A nanobody at the surface of a bacterial anti-sigma factor antagonist

The starting design was a 124-residue nanobody (VHH) set against a bacterial anti-sigma factor antagonist, at a site formed by a strand, a helix and nearby loops. All structures were modelled, and every statement about binding rested on a computed assessment of the interface, not on measurement. Residues are numbered sequentially along each chain, not by an antibody scheme.

Target sequence: MKKEPAPSNTRPRENRSNVVPLKGEIDLHVSPTVTAALNDVIDKKPERLVVDLSDVSYIDSAGLATLIQAMQKVEGYGGKFMLAGLQETVRSIFEISRLDQVFQIFPDADAALAG

Starting design: QLQLVESGGGLVQAGGSLRLSCTASGRTYLMGWFRQGPGKEREFVASISESGGSTYYADSVKGRFTISRDNAKNTLYLQMNSLKSEDTAVYYCAKASVVINDDVNLDESAVKVWGKGTRVTVSS

Predicted structure:
Amino acid sequence: MKKEPAPSNTRPRENRSNVVPLKGEIDLHVSPTVTAALNDVIDKKPERLVVDLSDVSYIDSAGLATLIQAMQKVEGYGGKFMLAGLQETVRSIFEISRLDQVFQIFPDADAALAG
Amino acid sequence: QLQLVESGGGLVQAGGSLRLSCTASGRTYLMGWFRQGPGKEREFVASISESGGSTYYADSVKGRFTISRDNAKNTLYLQMNSLKSEDTAVYYCAKASVVINDDVNLDESAVKVWGKGTRVTVSS
Repeated sequence: MKKEPAPSNTRPRENRSNVVPLKGEIDLHVSPTVTAALNDVIDKKPERLVVDLSDVSYIDSAGLATLIQAMQKVEGYGGKFMLAGLQETVRSIFEISRLDQVFQIFPDADAALAG
Repeated sequence: QLQLVESGGGLVQAGGSLRLSCTASGRTYLMGWFRQGPGKEREFVASISESGGSTYYADSVKGRFTISRDNAKNTLYLQMNSLKSEDTAVYYCAKASVVINDDVNLDESAVKVWGKGTRVTVSS
């Protein structure tokens, strides 16, 4: 029985992963902008989509809804949707909403790409 | 909360120069300058990425104005040269509410934090 070769560590353009860094505050005011930017990436159907929240200091229910919608789209085509780098205050919002049990959350984008 | 404080405005003769400063009290990313002339709508002037490596200018100020920043002092600058009477305006410092993929496009509708403005008057 022949072993299949391990996949090479290549980076096809649309492909193995996409990391989308967000910075600032994600609320109702900017949710359409964030939605549009995430949809542009999702339309390429990456196998993994990592949203890097390491520079996000605040998120409200509109921002959470944006991330839930993105996750549903990615999982809908069989991809993996991951969050990375939650600051303590933002992490608390996820925990209160029990969304820490819904999303795959990693300490940073590198960990998310390895997982 | 984040505060933005502009300074450096004043009266200057046409052809002259003036440097505006904006000191921020908190974390900043994409920043920029807008201005509002008498009887006009507020308009974009210039923006600069968090690192300072990327800038974008309105056509009306290209080649005359230079945006820069000093992240150690948390301060944004606008060097204005070859000033014209049509540059007369209140100049506002602005911070982007969210930045995605380090974009340098600063849309007025995405600005939540504004300075109080500093007045620049260019006399002929």

The binder's long third loop, CDR3, made most of the contacts. Its S97, V99 and N101 formed backbone-to-backbone hydrogen bonds with target E25, K23 and P21, respectively. Between them, V98 rested on V30 and V34 of the target helix, while I100 lay among target L22, T33, V34 and A37. Binder E50 and D102 formed salt bridges with target K23, and binder Y29 leaned on K23 and G24. The backbone of binder S109 hydrogen-bonded to target H29, and binder K112 lay against that histidine while pairing with target E25 and D27.

The first variant, Y29F in the binder's CDR1 loop, was a better predicted binder and became the best design so far. The ring kept its contacts with target K23 and G24 and added one with D55. Removing the hydroxyl may have let it settle more closely against these loops.

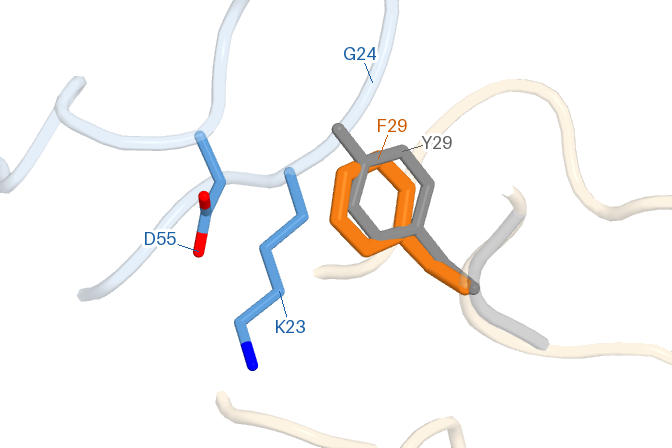
Y29F beside target K23, G24 and D55, with the old side chain gray, the new one orange and target residues blue. The close-ups each come from a single predicted structure, whose polar contacts are dashed; a bond that most other predictions lack is treated as absent in the text.

With R27P and N101Y added, predicted affinity was far lower. Binder R27 had formed a salt bridge with target D55, and N101 had bonded to the target strand at P21. Proline cannot supply arginine's charge, but the variant could not be placed reliably, so its contacts were unknown.

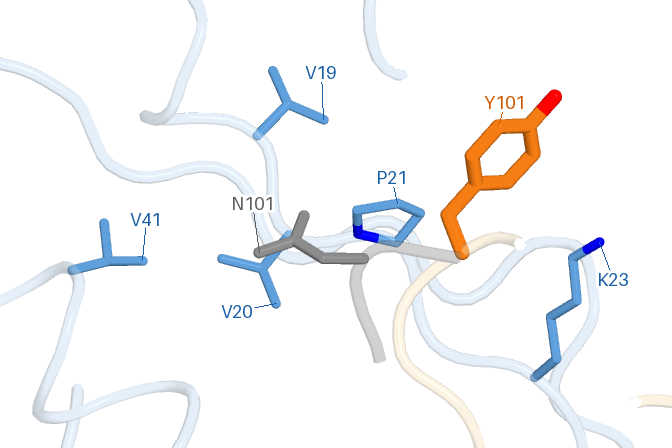
N101Y near target V19, V20, P21, K23 and V41.

The pair S97Q and I100N also brought a large predicted loss. No dependable pose emerged. Binder S97 had bonded to the backbone of target E25, and I100 had filled a mostly nonpolar patch between strand and helix. A polar amide would plausibly suit that patch poorly, although neither replacement was tested alone.

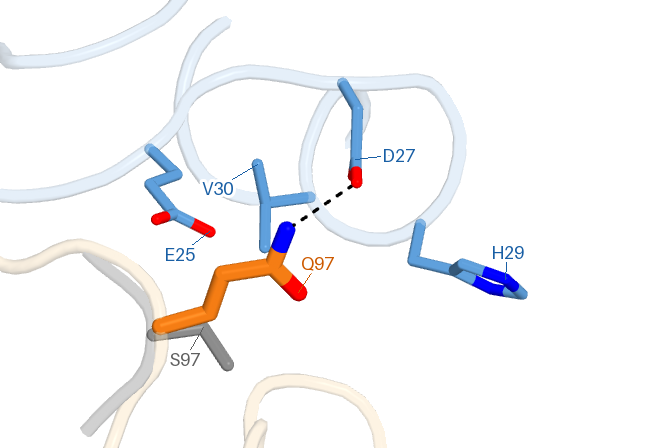
S97Q near target E25, D27, H29 and V30.

A variant carrying V98W and D102Q was predicted to bind far worse, and its placement was uncertain. Tryptophan may have been too large for valine's place against target V30 and V34, while glutamine lacked the charge that had paired with target K23.

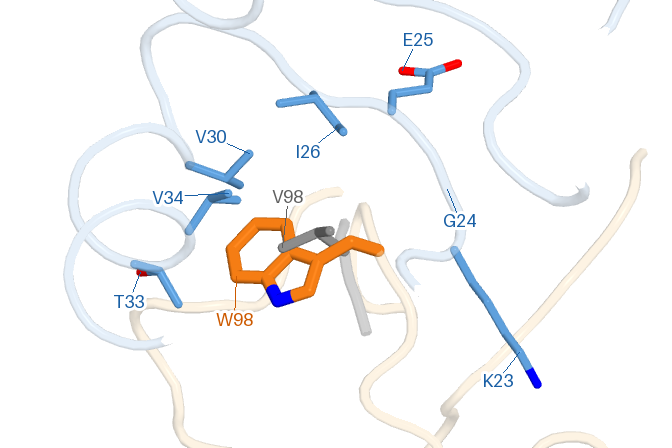
V98W, with the variant laid onto the earlier pose, among target I26, V30, T33 and V34.

Combining S97P with N101R gave a far poorer predicted binder with no trustworthy pose. Both original residues had paired with the target backbone, at E25 and P21. Proline lacks an amide hydrogen and restricts the chain, which could have disturbed that pairing, but its effect could not be separated from arginine's.

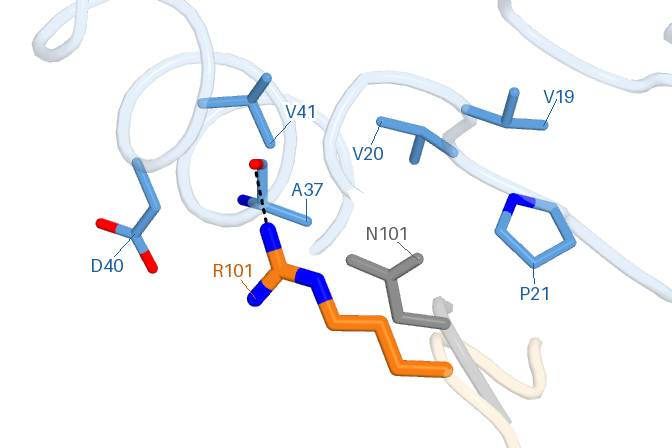
N101R near target V19, V20, P21, A37, D40 and V41.

R27Y with S109G left predicted affinity about the same. Binder Y27 found no lasting contact to replace the salt bridge with target D55. G109 only grazed target H29, V30 and T33, while binder V111 took over the backbone hydrogen bond to H29. The salt bridge thus seemed dispensable, at least in this combination.

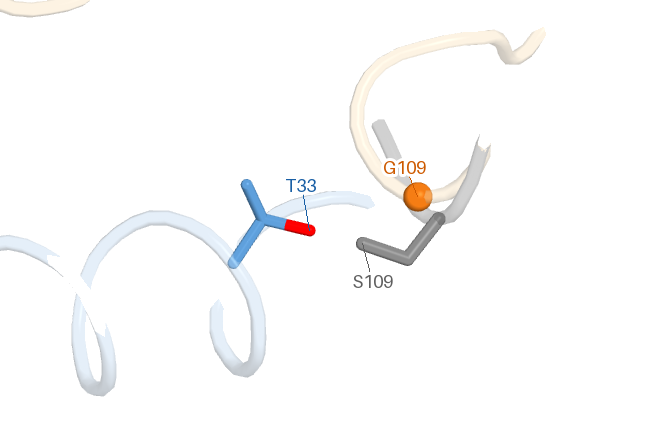
S109G near target T33, with the old binder laid onto the new pose.

The single replacement N101M decreased predicted affinity sharply. Asparagine had bonded to target P21, whereas the methionine variant had no reliable pose. This isolated position 101 as sensitive, although a bond made through the backbone did not explain why the side chain mattered.

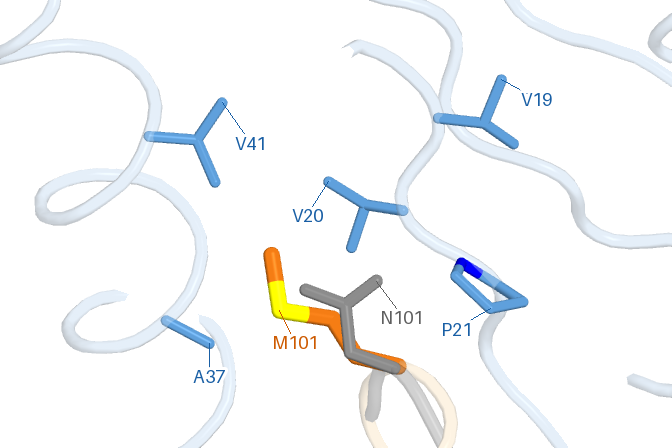
N101M near target V19, V20, P21, A37 and V41.

S109V was predicted to bind about equally well, leaving Y29F alone as the best design so far. Valine kept the hydrogen bond to target H29, and binder V111 added another. Because position 109 bonded through its backbone, the serine hydroxyl was probably unnecessary.

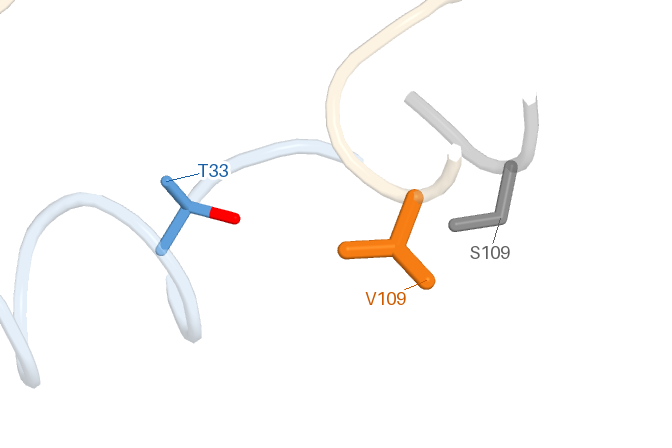
S109V near target T33.

S97A and A110L together produced a predicted gain, and both were carried forward. Alanine preserved the backbone bond to target E25. Where A110 had only brushed target H29, leucine reached T33 on the helix, plausibly burying more surface. Meanwhile binder K112 gave up target D27 and H29 in favor of a salt bridge with E25, and binder V98 lost contact with target V34. Neither replacement could be credited alone.

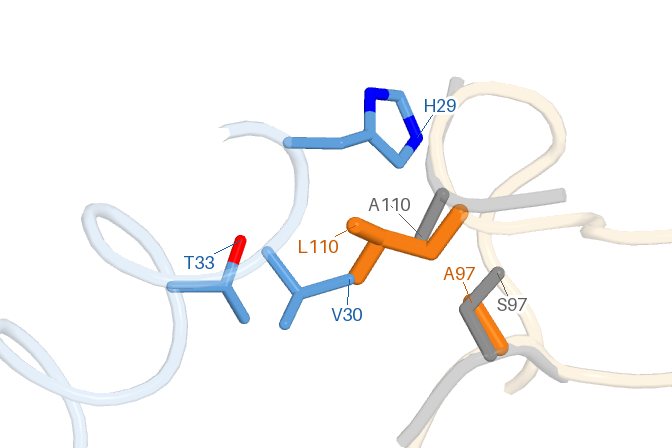
S97A and A110L beside target H29, V30 and T33.

Against this new best design, F29Y with K112S was a poorer predicted binder. Phenylalanine had rested on target K23 and D55; tyrosine lay on K23 and G24 and hydrogen-bonded to the D55 backbone. Serine lost the salt bridge to target E25 and made no stable contact. Tyrosine had already fared worse than phenylalanine, so the cost of losing the lysine remained unclear.

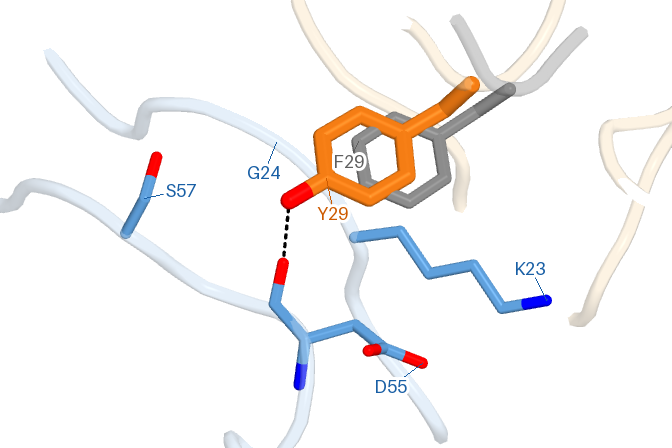
F29Y beside target K23, G24, D55 and S57.

Predicted affinity decreased greatly with F29R and N101G. Arginine lay on target K23 and G24 and formed a salt bridge with D55, but binder E50 and D102 both lost theirs with K23. Glycine kept the backbone bond to target P21 without asparagine's contact with V20. A positive charge beside K23, a more flexible loop, or both may have been responsible.

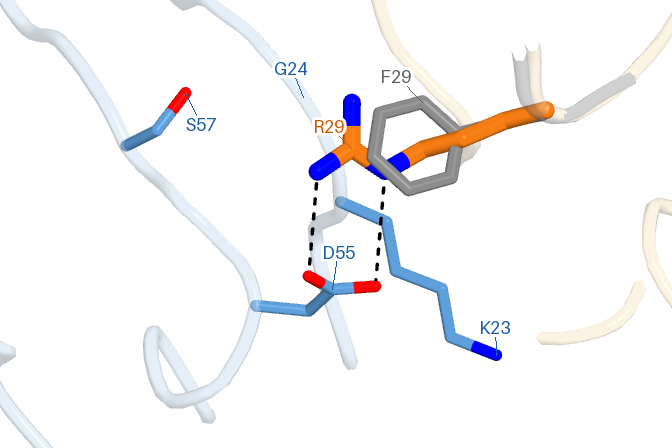
F29R beside target K23, G24, D55 and S57, with the old binder laid onto the new pose.

K112Y by itself caused a large predicted loss, and the binder could no longer be placed with confidence. Lysine had paired with target E25, near the likewise acidic D27. A bulky, neutral ring was presumably a poor match for this charged loop.

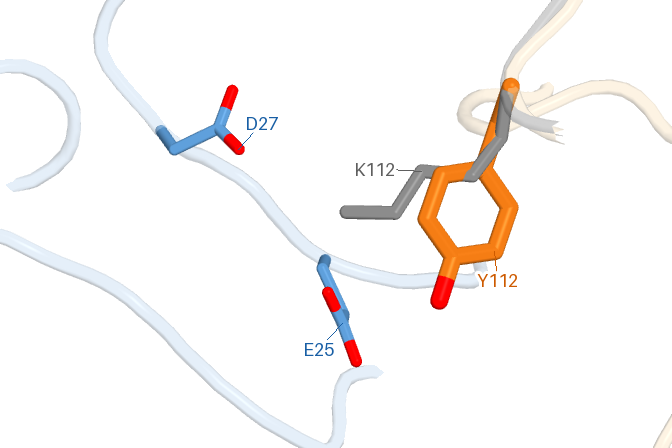
K112Y near target E25 and D27, with the variant laid onto the earlier pose.

With V98I and S109G, predicted affinity increased, and the variant became the best design so far. Isoleucine rested on target V30 as valine had, and glycine retained the backbone bond to target H29. The extra carbon may have improved the fit against the helix, but the unchanged contacts offered no clear explanation.

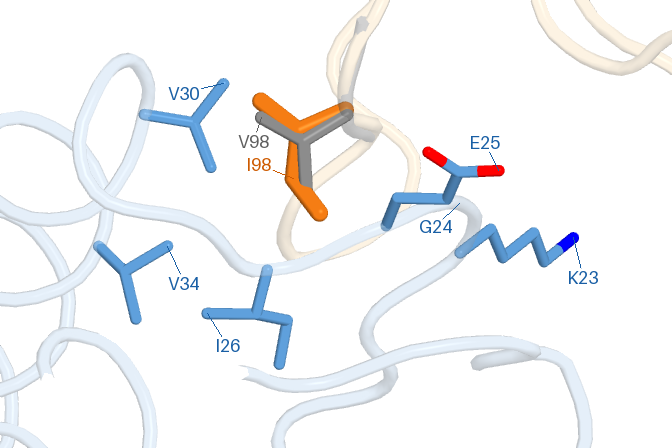
V98I among target K23, G24, E25, I26, V30 and V34.

The variant with F29R and N101W was predicted to bind worse. Arginine added a salt bridge and a hydrogen bond to target D55. Tryptophan kept the backbone bond to target P21 and spread over R11, P12, S17, V19, V20, P21 and V41. However, the binder shifted, and its V99 no longer lay against target K23. The added contacts apparently did not make up for disturbing the existing fit.

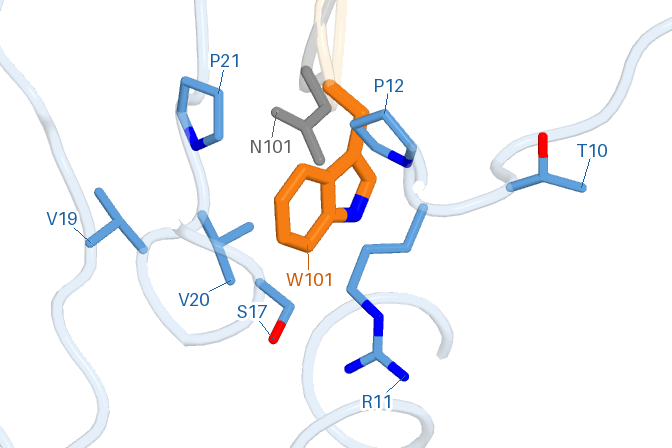
N101W near target R11, P12, S17, V19, V20 and P21, with the old binder laid onto the new pose.

R27H combined with I98E gave far lower predicted affinity and no credible pose. Histidine, being mostly neutral, would be a poor substitute in the salt bridge with target D55. Glutamate brought a charge to the position facing nonpolar target V30. That seemed the likelier cause, since an earlier variant had tolerated losing R27.

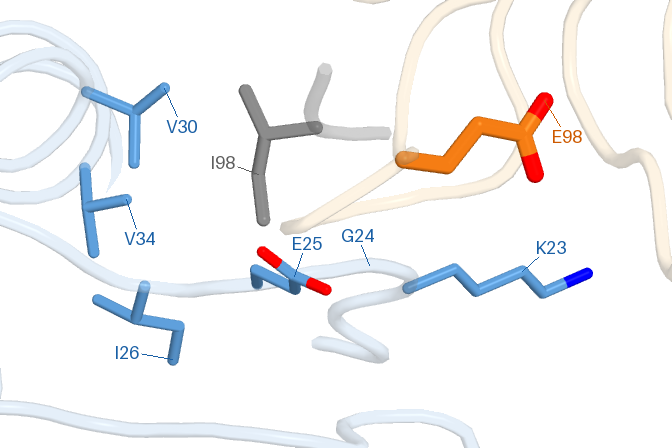
I98E, with the variant laid onto the earlier pose, near target E25, I26, V30 and V34.

A97G with I98V resulted in a predicted loss. Glycine formed a backbone bond to target E25, which alanine by then touched only lightly, and valine still met target V30. The contacts did not account for the result, though each replacement removed a carbon and glycine may have loosened the loop.

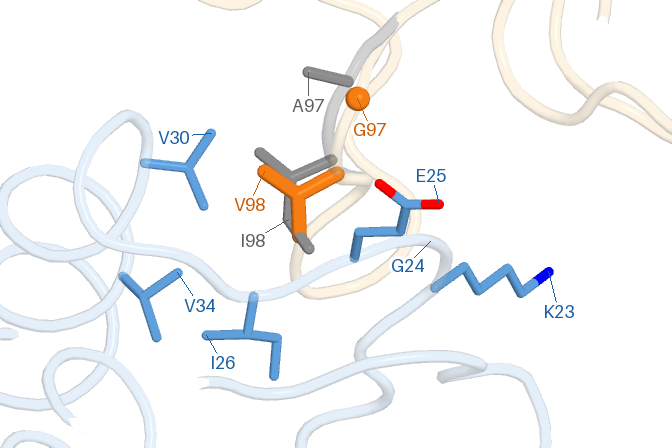
A97G and I98V among target K23, G24, E25, I26, V30 and V34.

The best design overall carried Y29F, S97A, V98I, S109G and A110L. It was predicted to bind far better than the start, and its interface was modelled with confidence.

Final design: QLQLVESGGGLVQAGGSLRLSCTASGRTFLMGWFRQGPGKEREFVASISESGGSTYYADSVKGRFTISRDNAKNTLYLQMNSLKSEDTAVYYCAKAAIVINDDVNLDEGLVKVWGKGTRVTVSS

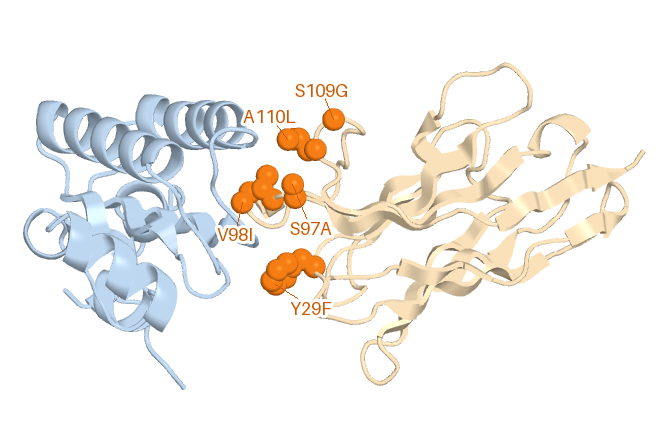
The whole final complex, with the target pale blue, the binder pale orange and side chains that differ from the start as orange spheres.

The predictions favored a binder whose backbone at V99 and N101 paired with the target strand at K23 and P21, with asparagine retained at 101. Toward the helix they favored aliphatic side chains: binder I98 on target V30, I100 among L22, T33, V34 and A37, and L110 on T33. Phenylalanine suited binder position 29, alanine served at 97, and 109 accepted serine, valine or glycine. The preferred charges complemented the target's, with binder E50 and D102 at K23, K112 at E25 and, less critically, R27 at D55. The clearest replacements to avoid were N101M and K112Y. On the weaker evidence of paired replacements, the predictions also disfavored arginine at 29, glutamine, proline or glycine at 97, glutamate or tryptophan at 98, a polar residue at 100 and every other replacement tried at 101, even one that added contacts.